# Nanobody mutations against Steinernema dynein light chain

The target is dynein light chain from Steinernema: MTVSSPKNKYSLDATELRPMIQKCSMPPEMRDYAVKMSSTFIQRQMTDDDVARELRSAFDQKFGRGWNVIVGRDFGEFVSHFRQRYIFFYVGRSAIVIYKCPS

The starting nanobody, numbered sequentially rather than by an antibody scheme: QVQLVESGGGVVQPGRSLRLSCAASGSTDNIFGMGWYRQAPGKQRELVASIYVHSGKTNYADSVKGRFTISRDNSKNTMYLQMNSLKPEDTAVYYCYANALIFGDGLGGTSYKYWGQGTQVTVSS

All structures and outcomes here were computed, not measured, with each effect judged by comparing predicted interfaces.

## L101→M

L101→M in CDR3 was predicted to be beneficial. Leucine had rested against the target's helical residues M37 and T40, and methionine kept both while also reaching F41. Its longer, flexible side chain probably fitted this hydrophobic patch better. The variant became the reference.

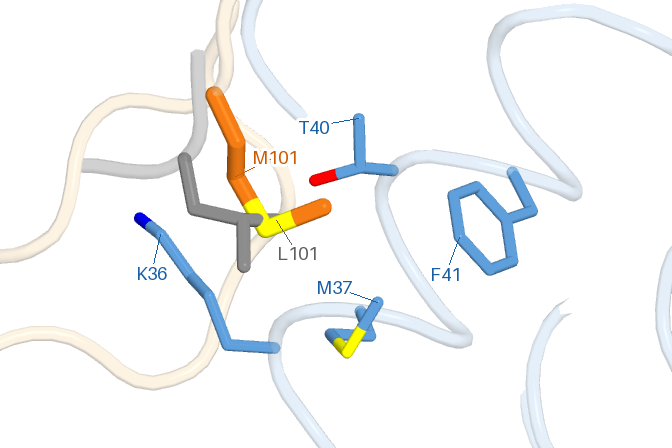
L101→M beside target K36, M37, T40 and F41, with the old side chain gray, the new one orange and target residues blue. Dashes in these pictures mark polar contacts in a single prediction; the text goes by what most predictions agree on, which may be fewer bonds.

## Y52→G

The calculation strongly disfavored Y52→G in CDR2. The tyrosine had lain against target M46, D50 and E54, and without it the nanobody could not be placed reliably. Glycine removes that whole contact surface and may also loosen the loop.

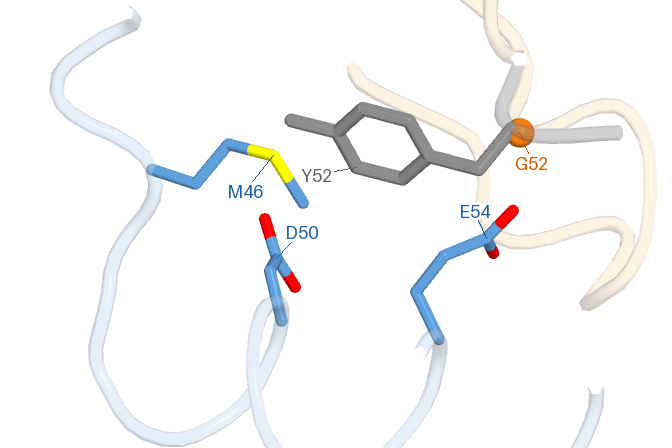
Y52→G laid onto the reference pose, with target M46, D50 and E54.

## S55→W/K57→H

The CDR2 pair S55→W/K57→H gave a much poorer predicted binder. Serine had hydrogen-bonded to target E54, lysine had formed a salt bridge with D50, and both had touched R53. The variant had no dependable binding pose. A bulky tryptophan and a mostly neutral histidine plausibly suit this charged surface badly, but their effects could not be separated.

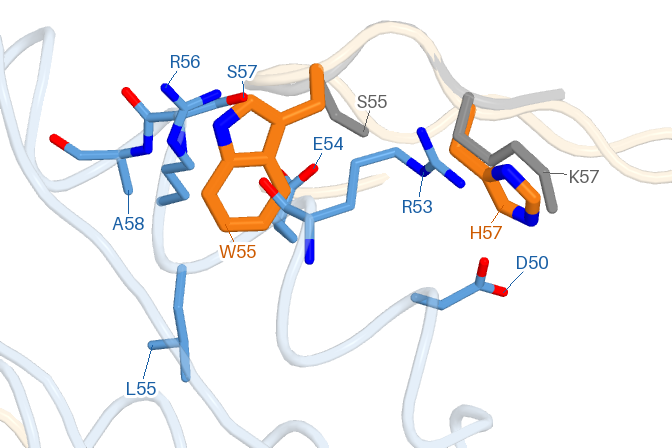
S55→W/K57→H laid onto the reference pose, near target D50, R53 and E54.

## M101→W

M101→W was expected to hurt. The nanobody adopted a different pose, in which tryptophan met the target loop residues R18 and P19 instead of M37, T40 and F41. The rigid indole was probably too large for a site that had accepted leucine and methionine, so M101 stayed.

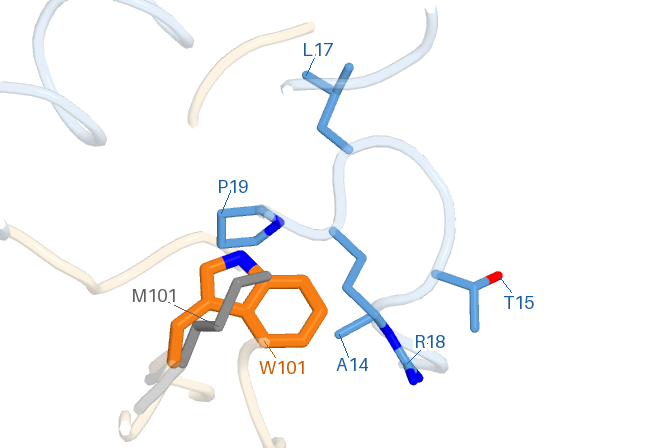
M101→W near target L17, R18 and P19, with the old binder laid onto the new pose.

## H54→F

H54→F in CDR2 was favored by the calculation. Histidine had contacted target E54, S57 and A58 and hydrogen-bonded to Q61. Phenylalanine gave up that side-chain bond but kept the backbone-mediated bonds to E54 and Q61, stayed against S57 and A58, and reached M37 and F41 as the pose shifted. Covering those hydrophobic residues apparently outweighed the lost polar contact. The new reference carried L101→M/H54→F.

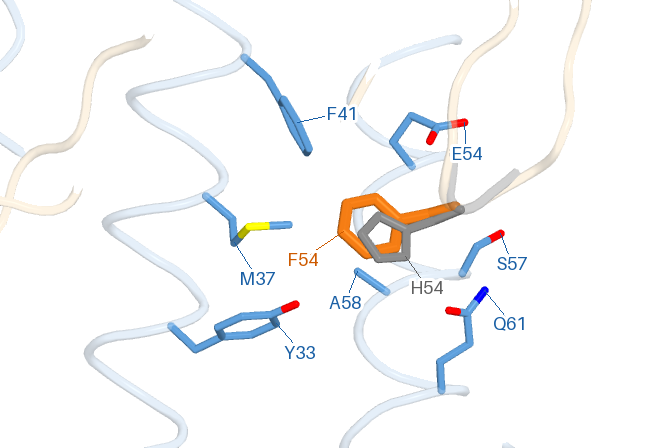
H54→F among target M37, F41, E54, S57, A58 and Q61.

## F103→G/S111→T

By the score, F103→G/S111→T in CDR3 was far inferior. Phenylalanine had leaned on target K36, whereas glycine made no consistent contact. Serine's hydrogen bond to target R44 gave way to threonine merely brushing Y10, S11 and Q43. The pose shifted, and the binder's M101 left target M37. Either mutation could have been responsible.

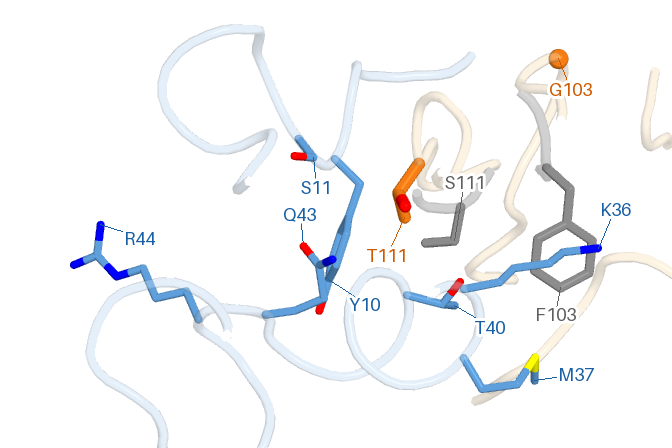
F103→G/S111→T with target Y10, S11, K36, Q43 and R44.

## F54→Q

F54→Q was predicted to be strongly deleterious, and no reliable complex emerged. Glutamine's flexible, polar amide was presumably a poor substitute for a ring lying against target M37, F41 and A58.

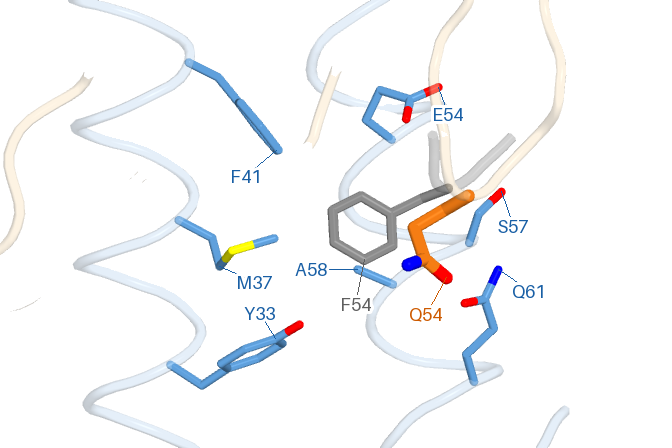
F54→Q laid onto the reference pose, near target M37, F41, A58 and Q61.

## Y52→G/S111→T

Y52→G/S111→T was expected to hurt badly. In the reference, Y52 had covered target M46, D50 and E54 and hydrogen-bonded to D50, while S111 had bonded to R44. The variant's placement was too uncertain to interpret. Since Y52→G had done similar damage alone, this said little about threonine.

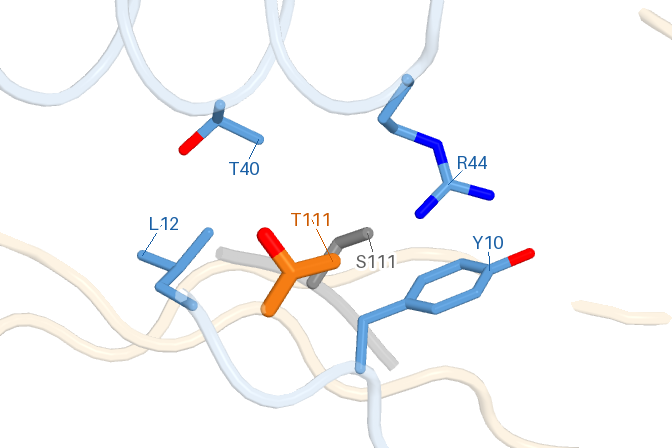
S111→T with target Y10, L12, T40 and R44.

## G109→Y/K113→Q

The calculation was indifferent to G109→Y/K113→Q in CDR3. Tyrosine settled against target S39 and T40, which glycine had only grazed. Glutamine removed a positive charge beside target R44 but also lost most of lysine's contact with it, and the binder's T110 lost its hydrogen bond to target Q43. Gains and losses may have cancelled, and neither mutation was kept.

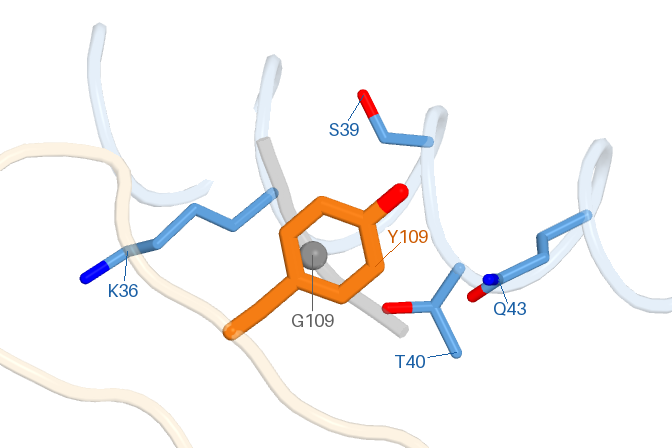
G109→Y beside target K36, S39, T40 and Q43.

## T110→D

T110→D in CDR3 was predicted to be neutral. Aspartate preserved the backbone-mediated hydrogen bond to target T40 but dropped threonine's bond to Q43, suggesting that the latter contributed little. The reference was unchanged.

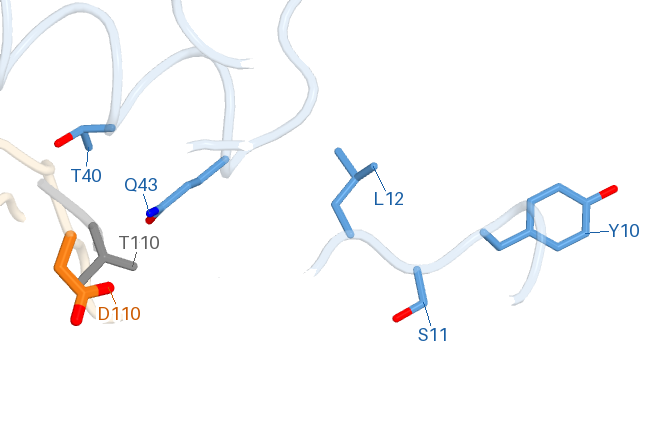
T110→D near target L12, T40 and Q43.

## F54→L

F54→L was neither favored nor disfavored. Leucine retained the backbone-mediated bonds to target E54 and Q61 and the contact with A58, but lost M37, F41 and S57. Elsewhere, some CDR3 contacts with target Q43 and R44 disappeared, while the binder's V2 and L4 gained hydrogen bonds to target S4 and S5. A sizeable aliphatic side chain thus seemed acceptable, although those distant changes complicated the reading. F54 was retained.

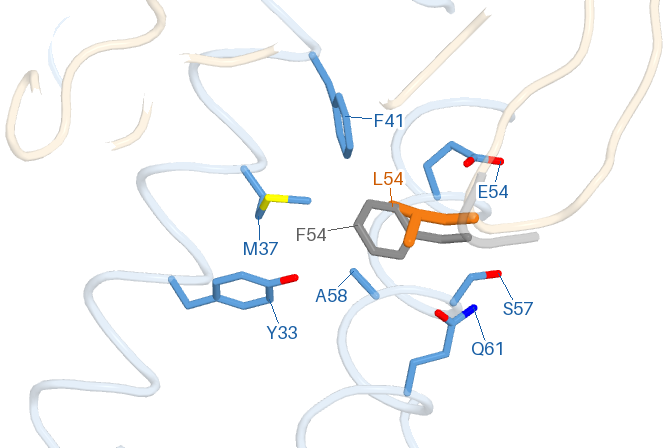
F54→L among target M37, F41, E54, A58 and Q61.

## N99→D/G108→V

N99→D/G108→V in CDR3 produced a better predicted binder. Aspartate kept asparagine's contact with target R44 and added a salt bridge. Valine nestled against the target's L17 and R18, where glycine had only skimmed P19, K36 and S39. Charge pairing and added nonpolar surface are both plausible explanations, but neither was tested alone. Both mutations joined L101→M/H54→F in the reference.

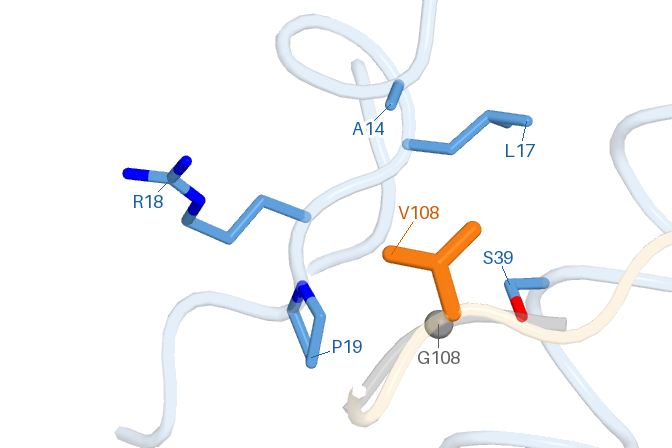
G108→V beside target L17, R18, P19 and S39.

## L107→W/Y112→E

L107→W/Y112→E in CDR3 was about level with the reference by the score. Leucine had touched target P19, D32 and V35. Tryptophan kept P19 and V35, added I21 and R31, and hydrogen-bonded to D32. Glutamate, however, only grazed target R44, losing the backbone-mediated bond seen with tyrosine. One change may have offset the other, and the pair was not adopted.

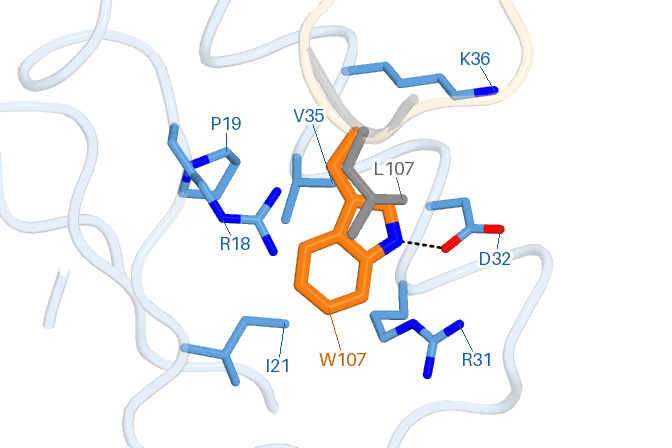
L107→W with target P19, I21, R31, D32 and V35.

## D105→S

D105→S in CDR3 was expected to make little difference. Aspartate had no persistent contact with the target, and serine came only fleetingly near its K36. The position appeared peripheral, and D105 stayed.

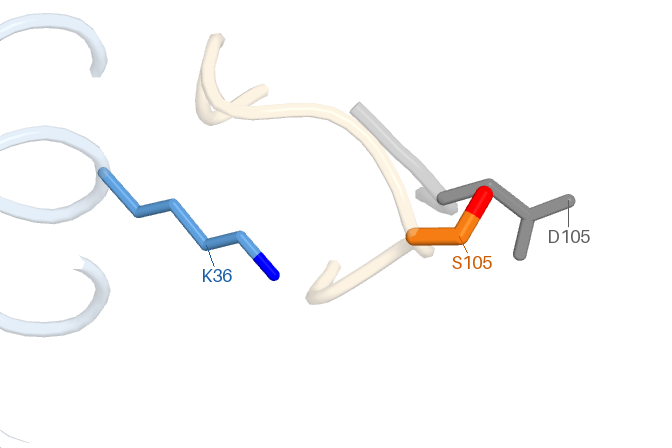
D105→S near target K36.

## F54→A

The calculation disfavored F54→A. Alanine held the backbone-mediated bonds to target E54 and Q61 and touched E54, S57 and A58, but could not reach M37 or F41. Leucine had also missed those residues without a penalty, so their loss was not the whole explanation. Overall hydrophobic bulk probably mattered too.

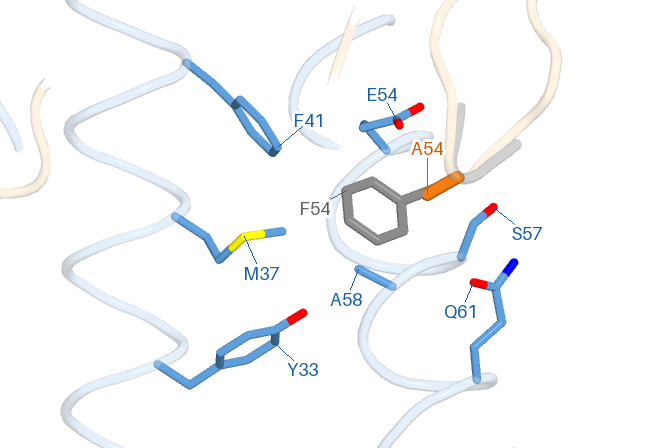
F54→A among target M37, F41, E54, S57 and A58.

## Y52→F

Y52→F was an equally good predicted binder, within the comparison's resolution, and did not replace the reference. Phenylalanine met target M46, D50 and E54 just as tyrosine had. Set beside the glycine result, this suggested that the ring mattered and the hydroxyl was dispensable.

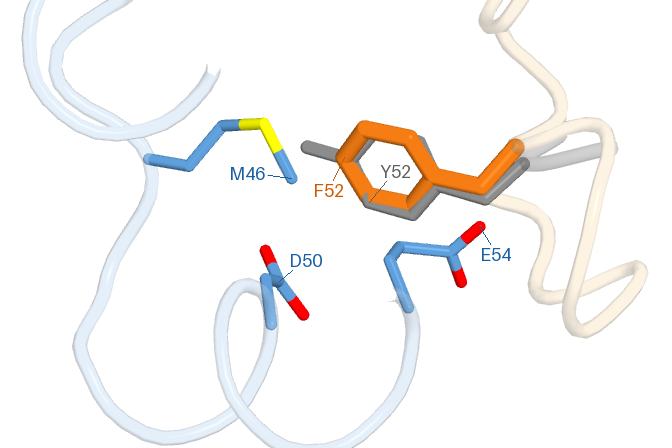
Y52→F against target M46, D50 and E54.

## K113→E

K113→E was predicted to be neutral and was not kept. Lysine had lain against target R44 despite their like charges, and glutamate formed a salt bridge with it instead. The contacts did not explain why this brought no gain, though the binder's D99 already paired with that arginine.

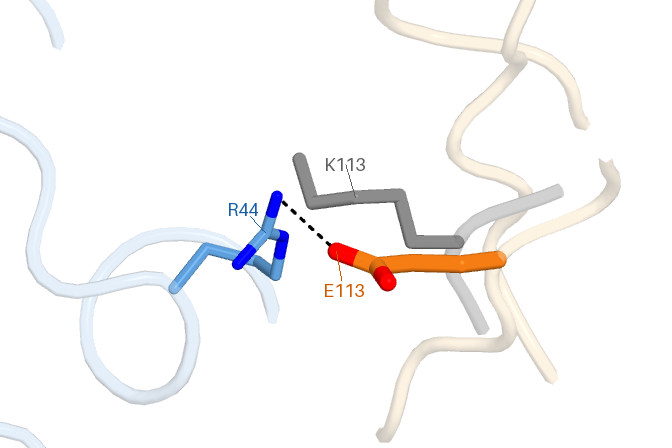
K113→E beside target R44.

## The final design and what the target favors

The best design carried H54→F/N99→D/L101→M/G108→V. It was a far better predicted binder than the starting nanobody, with a confidently modelled interface.

Its sequence: QVQLVESGGGVVQPGRSLRLSCAASGSTDNIFGMGWYRQAPGKQRELVASIYVFSGKTNYADSVKGRFTISRDNSKNTMYLQMNSLKPEDTAVYYCYADAMIFGDGLVGTSYKYWGQGTQVTVSS

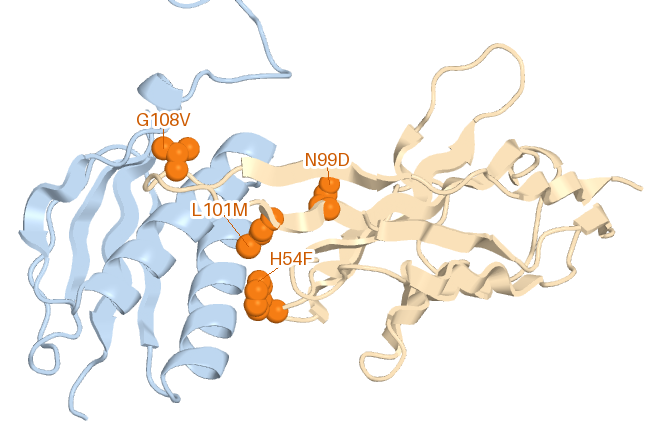
The final complex, with the target pale blue, the binder pale orange and side chains that differ from the start as orange spheres.

The predictions favored hydrophobic coverage of the target's helical surface. Binder position 52 wanted an aromatic ring, tyrosine or phenylalanine, against target M46, D50 and E54. Position 54 wanted a sizeable nonpolar side chain near target M37, F41 and A58, with phenylalanine and leucine performing comparably. At 101, flexible methionine suited target M37 and T40 best of those tried. The binder's F32, never varied, covered target T40, F41 and R44.

Polar contacts bordered this core: binder S55 with target E54, K57 with D50, and D99 and S111 with R44. Further along CDR3, F103 rested on target K36, L107 on P19, D32 and V35, and V108 on L17 and R18. Evidence for these positions came only from paired mutations, so their individual importance remained uncertain.

The calculations argued against glycine at binder position 52, glutamine or alanine at 54, tryptophan at 101, and the pairs S55→W/K57→H and F103→G/S111→T. The substitutions tried at 105, 109, 110 and 113 were tolerated without benefit, so an extra contact or salt bridge did not by itself make a better predicted binder.